# Antibody Fv variants against a CHY-type domain-containing protein

The target, a CHY-type domain-containing protein: MGWSNCGEDSAGRPIGYAFEATCDHQGCNSKINRGLSYACGDMHGETELGCERYFCEEHRHIAVEDGDRCISVCNGCAKELIESEEWLGCSEDCVLKRINDI

The starting Fv, with heavy (HC) and light (LC) chains each numbered sequentially: VH: QVQLVQSGAEVKKPGASVKVSCKAFGYNITYFLLHWVRQAPGQGLEWVGWIFAGLDMTNYAQKFQGRVTMTRDTSISTAYMELSRLRSDDTAVYYCARVGDTERGLGIWGQGTMVTVSS VL: DIQMTQSPSSVSASVGDRVTIACRASESISSRLNWYQQRPGKAPQLLIYAASNLRSGVPSRFSGSGSGTDFTLTINSLQPEDFATYYCQQEYKWPRTFGGGTKLEIK

Here is the predicted structure of the unmutated complex.
């Protein structure tokens, strides 16, 4: 694998696994990078289920159902889903599941 | 059928704490938000906060920040609300409540727990 | 926080009457408004959700309307069991907030 692809988020911060960063959780000092392994929602950029931020494993461990797979989101995005009351807890493969899919 | 059953009435002095329980029947307590709502005698309804037992997440109304703690014990399907540094204006009926399965809004309520704070 | 203002605070009416209760939000809440009935000594009971949807089992004499900031609950042909206190509640933002209530009394 060569050098990471370059791009920026909406705040002008670089995207890619070659870019060292600190976890975006307020008060956390864990060292991460800006690759997909740390991206909220398992994708770069803001999505329906995730934000454009990057988090250590501790702050990005909540599994949310997206189609037939689970994606990892940060605590803030999980809280928003929970507060919408359109999502349920579950004991299946994911931690959160959309009500309309039940 | 889904039911919420609360602990019995409490009489407390100012400065004390109270812990009210809410036991869930007929559903898995980890799946839904559980709301706490109170009502002072002759007064309206006031939202205190919620707990999501599945992730042990909470959200408290600003008025109660620093005095309220919501917890759960999922092994006995029970949620708790603890209110500390009680004062006479905390005298109220405290309800736990949940949204209904198909309706938005709080469709399932506990029977309420009267907490009286008097010297 | 979104303030919910109910009017009137109380109303006196007879069996068979039509009663209308108003609820106003301090900002638009779309249609995210619920109505509750509370009989003395009992927990509140959900009547209407999302401004106009009757909860299953609620008599058809109850109806709700409105969107944005102005909402109404209407009871057609008032029955003896309808004498209670009614609360509106918004579920558009946190914290959830309730109106001050409308006490419906026998005339």
């Amino acid at each position: 694998m060569g050098w990471s692809n370059c791009g920026e988020d909406s705040a002008g911060r670089p995207i890619g696994y070659a870019f060292e960063a600190t976890c975006d959780h307020q008060g956390c000092n864990s060292k991460i990078n800006r690759g997909l392994s740390y991206a909220c929602g398992d994708m770069h950029g803001e999505t329906e289920l995730g934000c454009e931020r990057y988090f250590c494993e501790e702050h990005r461990h909540i599994a949310v159902e997206d189609g037939d797979r689970c994606i990892s989101v940060c605590n803030g995005c999980a809280k928003e889903l929970i507060e919408s009351e359109e999502w349920l807890g579950c004991s299946e493969d994911c931690v959160l599941k959309r009500i309309n899919d039940i | 059928q889904v039911q919420l059953v609360q602990s019995g009435a409490e009489v407390k002095k100012p400065g004390a704490s109270v812990k009210v329980s809410c036991k869930a029947f007929g559903y898995n307590i980890t799946y839904f938000l559980l709301h706490w709502v109170r009502q002072a005698p002759g007064q309206g309804l006031e939202w205190v906060g919620w707990i999501f037992a599945g992730l042990d997440m909470t959200n408290y109304a600003q008025k109660f920040q620093g005095r309220v703690t919501m917890t759960r014990d999922t092994s006995i399907s029970t949620a708790y609300m603890e209110l500390s540094r009680l004062r006479s204006d905390d005298t109220a009926v405290y309800y736990c409540a949940r949204v209904g399965d198909t309706e938005r809004g709080l469709g399932i309520w506990g029977q309420g727990t009267m907490v009286t704070v008097s010297s | 926080d979104i303030q919910m203002t109910q009017s009137p605070s109380s109303v006196s009416a007879s069996v068979g009457d039509r009663v209308t209760i108003a609820c106003r939000a301090s900002e638009s809440i779309s249609s995210r408004l619920n109505w509750y009935q509370q009989r003395p000594g009992k927990a509140p009971q959900l009547l209407i959700y999302a401004a106009s949807n009757l909860r299953s089992g609620v008599p058809s004499r109850f109806s709700g309307s409105g969107s944005g900031t102005d909402f109404t609950l209407t009871i057609n042909s008032l029955q003896p069991e309808d004498f209670a206190t009614y609360y509106c509640q918004q579920e558009y933002k946190w914290p959830r907030t309730f109106g001050g209530g409308t006490k419906l009394e026998i005339k």

All structures and binding changes described here were predicted by computation, and none was measured.

## CDR-H1 and the target strand at L88 and G89

The first design combined HC Y31H and HC F32H. HC Y31 lay against target G89 and C90, with a main-chain hydrogen bond to G89, while HC F32 rested on target L88. With both edits included, the binder was predicted to track the starting Fv closely, so the latter remained the template, the best design so far.

HC H31 kept its interactions with G89 but lost C90, and HC H32 still met L88. A bond between backbones needs no particular side chain, which may explain part of this tolerance.

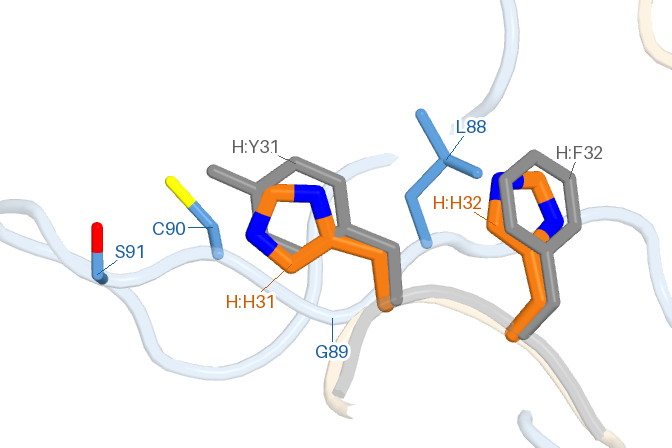
HC Y31H and HC F32H, with old side chains in gray, new ones in orange, and target L88, G89, C90 and S91 in blue. These views use one predicted model apiece and draw its polar contacts as dashes; the text counts only contacts that most of the models share.

## Around the target helix and E85

The next design carried HC H35K and HC W50N. HC H35 hydrogen-bonded to target E85, and HC W50 covered K79, I82 and E83 on the target helix. Under this variant, interaction with the target was predicted to be strongly disfavoured.

No reliable pose emerged. Lysine may have suited the charge of E85 without matching the histidine's geometry, and asparagine offered far less surface than an indole, but the two effects could not be separated.

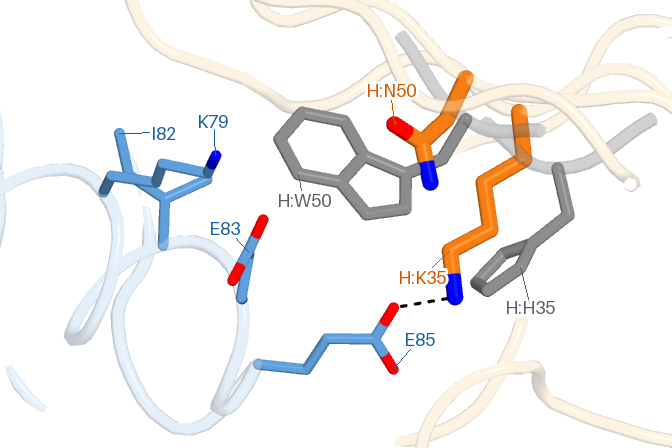
HC W50N and HC H35K beside target K79, I82, E83 and E85.

LC W94K and LC R96K replaced a tryptophan lying against target E83 and an arginine salt-bridged to target E85. It seemed that this pair, when placed in the template, was highly unfavourable to predicted binding.

The complex could not be modelled with confidence. Positive charge alone apparently did not satisfy these glutamates, perhaps because lysine lacks both the flat face of tryptophan and the forked hydrogen-bonding group of arginine.

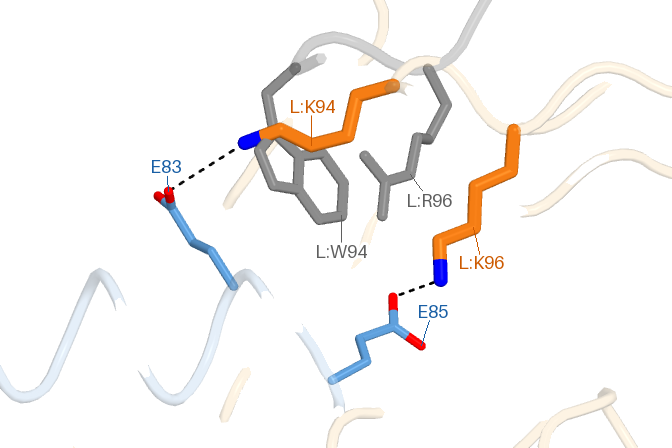
LC W94K and LC R96K with target E83 and E85.

HC F52V shortened a side chain that touched target I82 and L96. As long as this edit was included, the binder was expected to underperform the template.

Its placement was uncertain, but valine was probably too short to bridge these two hydrophobic residues, one on a helix and the other on a strand.

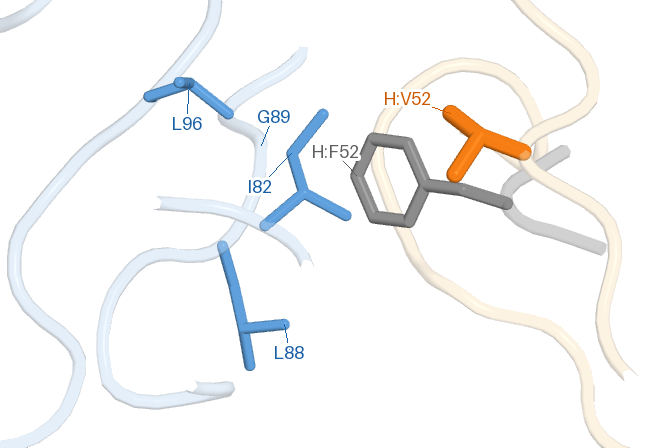
HC F52V among target I82, L88, G89 and L96.

HC L33R came with HC M57F. The leucine sat against target I82 and E85, and the methionine against target K79. Under this variant, the computed interaction was heavily disfavoured.

There was no dependable structure to inspect. Arginine might have crowded the leucine's space and put a charge against I82, although a cost from the phenylalanine could not be excluded.

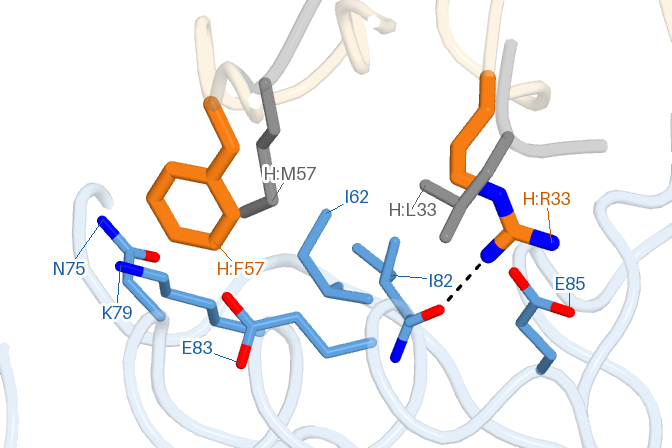
HC L33R and HC M57F with target I62, N75, K79, I82, E83 and E85.

HC R104I and LC R32N removed two arginines, the first grazing target E85 and E86 and the second only E86. Together they seemed unfavourable to modelled binding.

The binding mode was unresolved. Since opposite charges attract without close packing, either arginine may have been helping to complement this acidic loop.

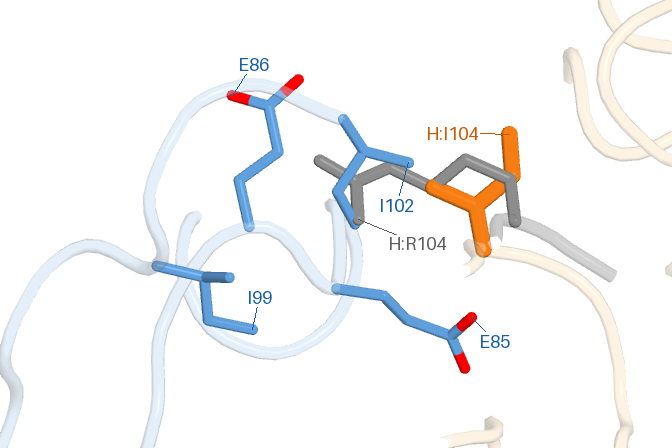
HC R104I near target residues E85, E86, I99 and I102.

HC T30E changed a residue that only brushed target G89, and its partner HC M57T changed the methionine on target K79. With these edits present, the binder was predicted to fall short of the template.

No trustworthy contacts could be assigned. Threonine may have lacked the reach to meet K79, or the added glutamate may have been unwelcome near an already acidic target.

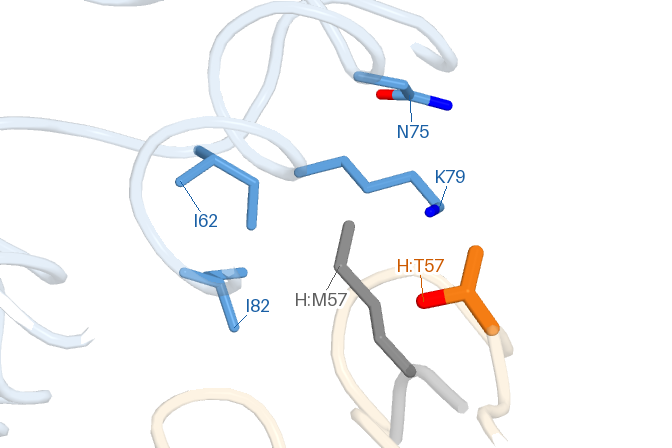
HC M57T facing target I62, N75, K79 and I82.

## HC contacts from target E85 to G89

HC F32M was paired with HC V99I. The phenylalanine rested on target L88, while the valine scarcely reached target E85. Under this variant, interaction with the target was predicted to be favoured, and the design became the template.

HC I99 now packed against E85, whereas HC M32 only skimmed L88. The extra carbon of isoleucine plausibly filled space beside the glutamate, though neither edit was tested alone.

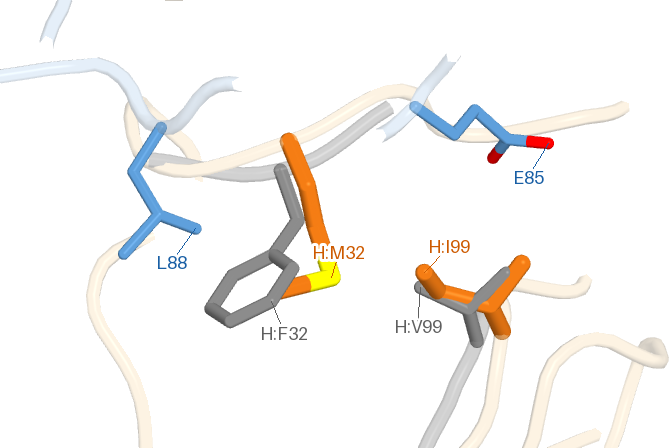
HC V99I and HC F32M with target E85 and L88.

HC Y31Q replaced a tyrosine whose only steady contact in this template was the main-chain hydrogen bond to target G89. The edit appeared favourable to predicted binding and was carried forward.

HC Q31 made the same bond and nothing new, so the contacts did not explain the gain. Tyrosine, histidine and glutamine had all supported that backbone pairing.

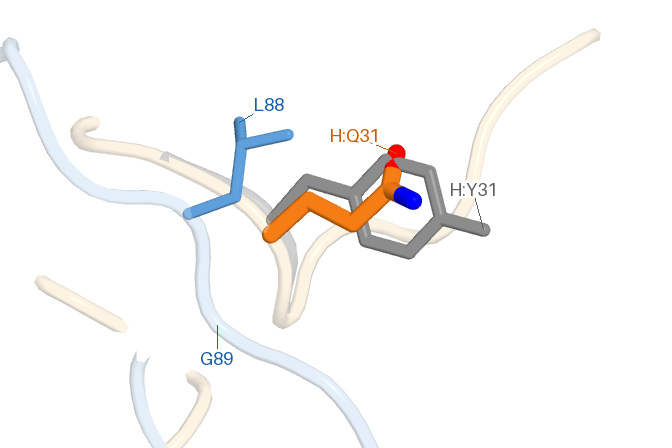
HC Y31Q alongside target L88 and G89.

## CDR-H2 and the surface around target I82

The next design joined HC M57W to LC R32S. The methionine touched only target K79, and the arginine by now had no persistent target contact. As long as both edits were included, the binder was predicted to outbind the template, which it then replaced.

HC W57 spread across target N75, A78, K79 and I82 on the helix and reached I62 on a strand, while HC W50 gave up its contact with K79. LC S32 made no steady contact. The broad indole, able to cover small hydrophobes and the aliphatic stem of a lysine at once, was therefore the likelier contributor, although it was not isolated.

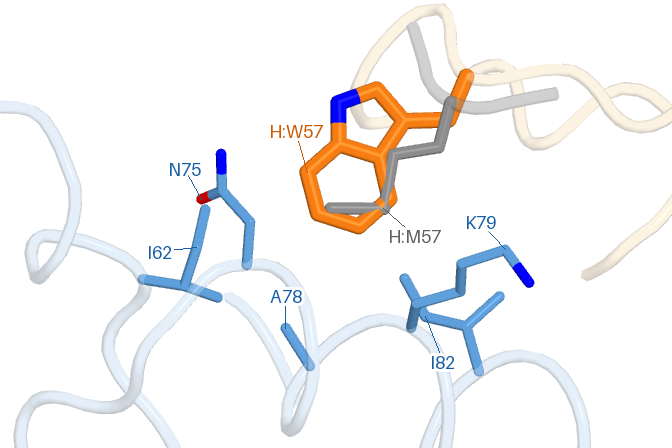
HC M57W with target I62, N75, A78, K79 and I82.

HC F52I exchanged the ring that now contacted target I82, G89 and L96 for a branched aliphatic chain. Under this variant, the modelled interaction was disfavoured.

HC I52 held on to I82 alone, and a new contact between HC L55 and target C90 evidently did not compensate. Taken with the valine result, this suggested that the position needed the ring's reach as well as its hydrophobicity.

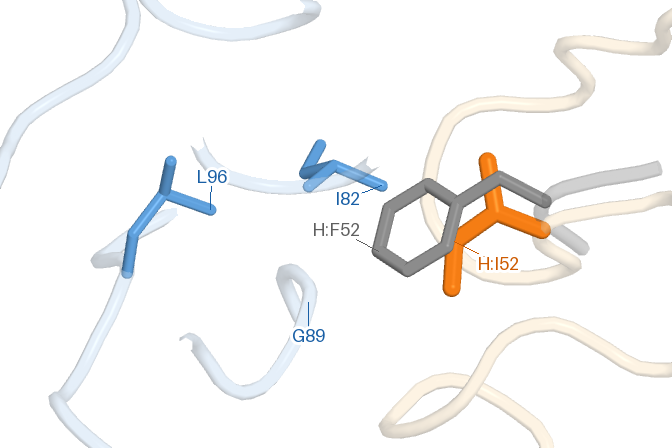
HC F52I beside target I82, G89 and L96.

HC W57M was combined with LC Y92K. The tryptophan covered target I62, N75, A78, K79 and I82, whereas the tyrosine had no lasting partner on the target. It seemed that these edits, placed in the template, were unfavourable to computed binding.

HC M57 touched only K79, which HC W50 also regained, and LC K92 made no steady contact. The lost indole surface was the simplest explanation, though an indirect effect of the lysine remained possible.

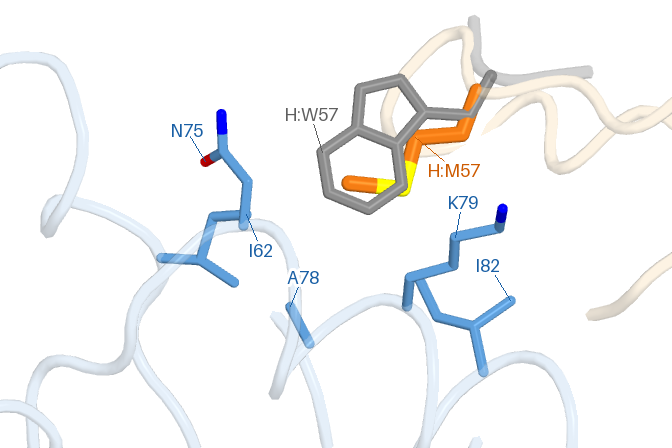
HC W57M opposite target I62, N75, A78, K79 and I82.

## HC L33, LC W94 and the end of the target helix

HC L33V trimmed the leucine lying against target I82 and E85. With this edit included, the binder was expected to underperform the template.

HC V33 made only glancing contact with both residues. Valine is one carbon smaller and branches closer to the backbone, so it probably left a gap.

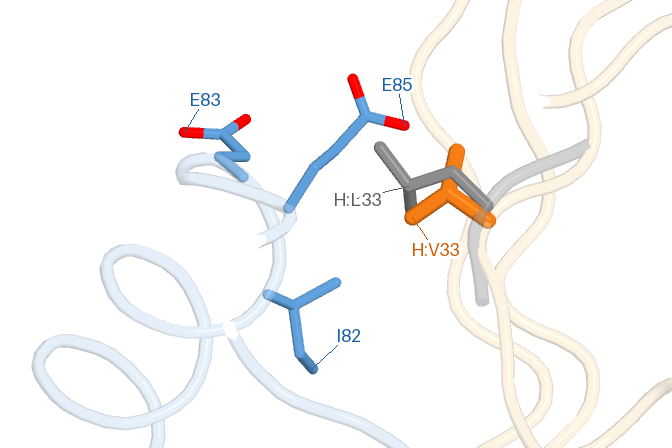
HC L33V with target I82, E83 and E85.

HC L33E and LC W94Y altered that same leucine on target I82 and E85, along with the tryptophan on target E83. Under this variant, interaction was predicted to be sharply disfavoured.

No convincing pose was found. A carboxylate at HC 33 would have faced a hydrophobic side chain and a like charge, a plausible mismatch, but this design alone could not apportion the loss.

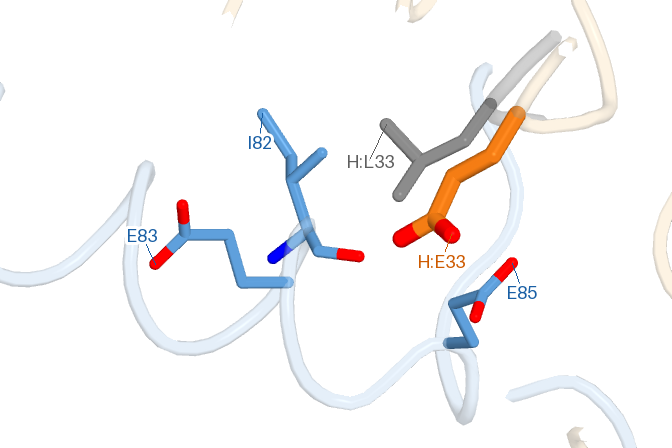
HC L33E laid onto the template's pose, with target I82, E83 and E85.

HC L33D and HC I99P changed two residues that both pressed on target E85, with the leucine also meeting target I82. The combination seemed very unfavourable to predicted binding.

Again the docking geometry was uncertain. Aspartate could have both lost packing and repelled E85, while proline could have distorted the base of CDR-H3.

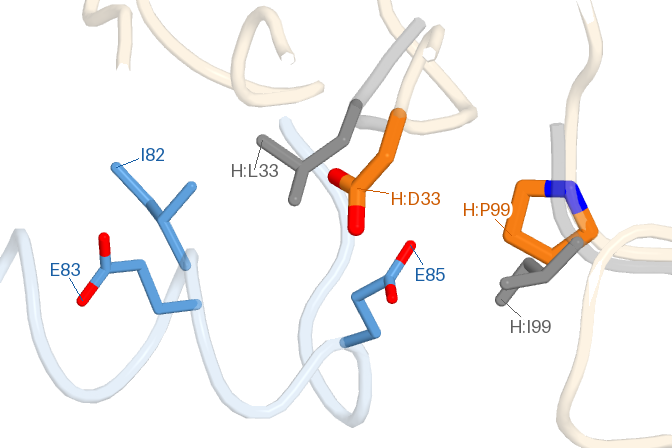
HC L33D and HC I99P laid onto the template's pose, with target I82, E83 and E85.

HC L33Y, made alone, put an aromatic ring where the leucine met target I82 and E85. As long as it was included, the binder was predicted to fall far below the template.

The model gave no reliable arrangement, but tyrosine was probably too bulky. Since valine had seemed too small, the site appeared to select closely for size.

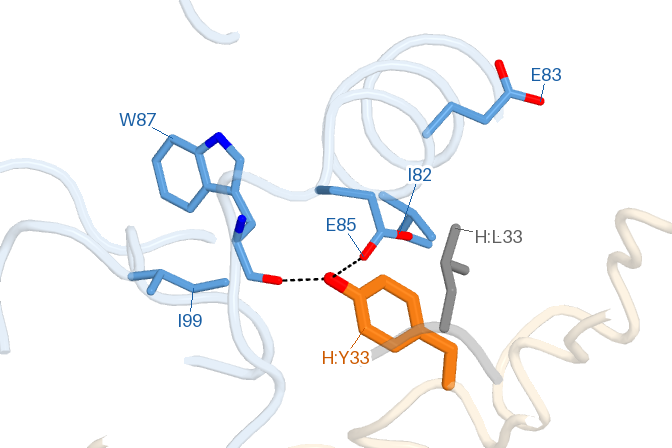
HC L33Y near target residues I82, E83, E85, W87 and I99.

HC W57M and LC W94Y replaced two tryptophans, the first spanning target I62 and the helix face from N75 to I82, the second resting on target E83. Under this variant, the computed interaction was disfavoured.

HC M57 retained only N75 and K79, while HC W50 picked up K79 and I82. LC Y94 still lay against E83, so reduced coverage at HC 57 was the likelier cost. The tyrosine's retained contact also suggested that HC L33E had caused most of the large drop in their earlier pairing.

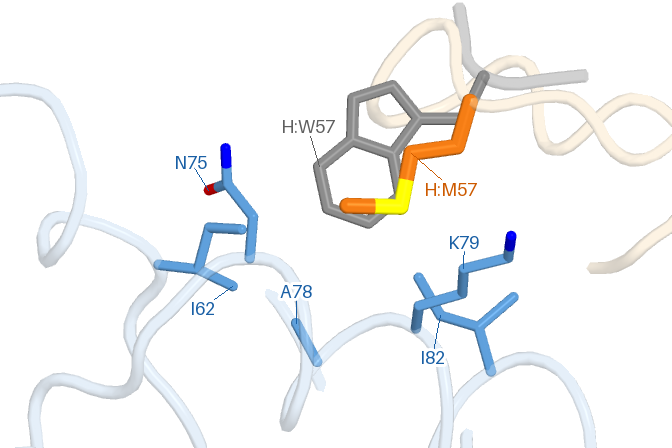
HC W57M with target I62, N75, A78, K79 and I82.

## The interface as a whole

The best design was the template carrying HC Y31Q, F32M, M57W and V99I together with LC R32S. It was predicted to bind far better than the starting Fv, and its interface was modelled with confidence.

Its sequence: VH: QVQLVQSGAEVKKPGASVKVSCKAFGYNITQMLLHWVRQAPGQGLEWVGWIFAGLDWTNYAQKFQGRVTMTRDTSISTAYMELSRLRSDDTAVYYCARIGDTERGLGIWGQGTMVTVSS VL: DIQMTQSPSSVSASVGDRVTIACRASESISSSLNWYQQRPGKAPQLLIYAASNLRSGVPSRFSGSGSGTDFTLTINSLQPEDFATYYCQQEYKWPRTFGGGTKLEIK

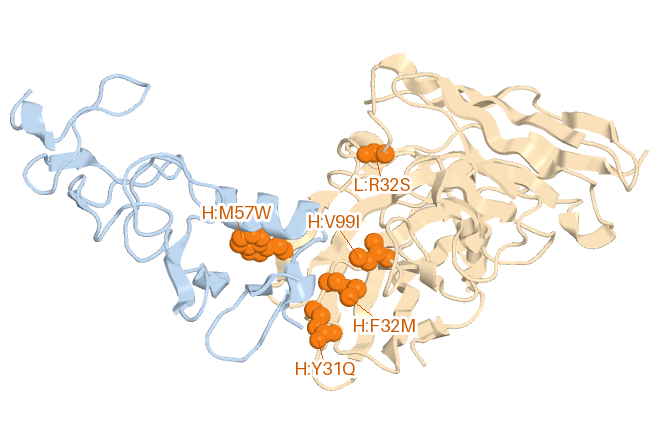
The whole final complex, with the target in pale blue, the binder in pale orange, and side chains that differ from the start as orange spheres.

The predictions favoured broad aromatic side chains over the target helix and neighbouring strands. These were tryptophan at HC 57, covering target I62 and the helix face, and phenylalanine at HC 52, spanning target I82, G89 and L96, with HC L55 nearby on target V95. Target E83 was held by packing from HC W50 and LC W94 and by hydrogen bonds from HC W50 and HC N59.

Around target E85, they favoured polar partners backed by closely fitted aliphatic groups. LC R96 supplied a salt bridge, HC H35 a hydrogen bond, and HC R104 hydrogen bonding to the backbone of target S84 and E85, while HC L33 and HC I99 provided the packing. HC 31 and 32 were more permissive, with glutamine preferred to tyrosine at 31 and the backbone bond to target G89 preserved.

The predictions argued against shorter, bulkier or charged residues at HC 33, branched aliphatics at HC 52, and smaller side chains at HC 57. On the evidence of paired edits, they also discouraged removing both arginines near the acidic loop, or relying on lysine to replace the rings and arginine that fitted around the target's glutamates.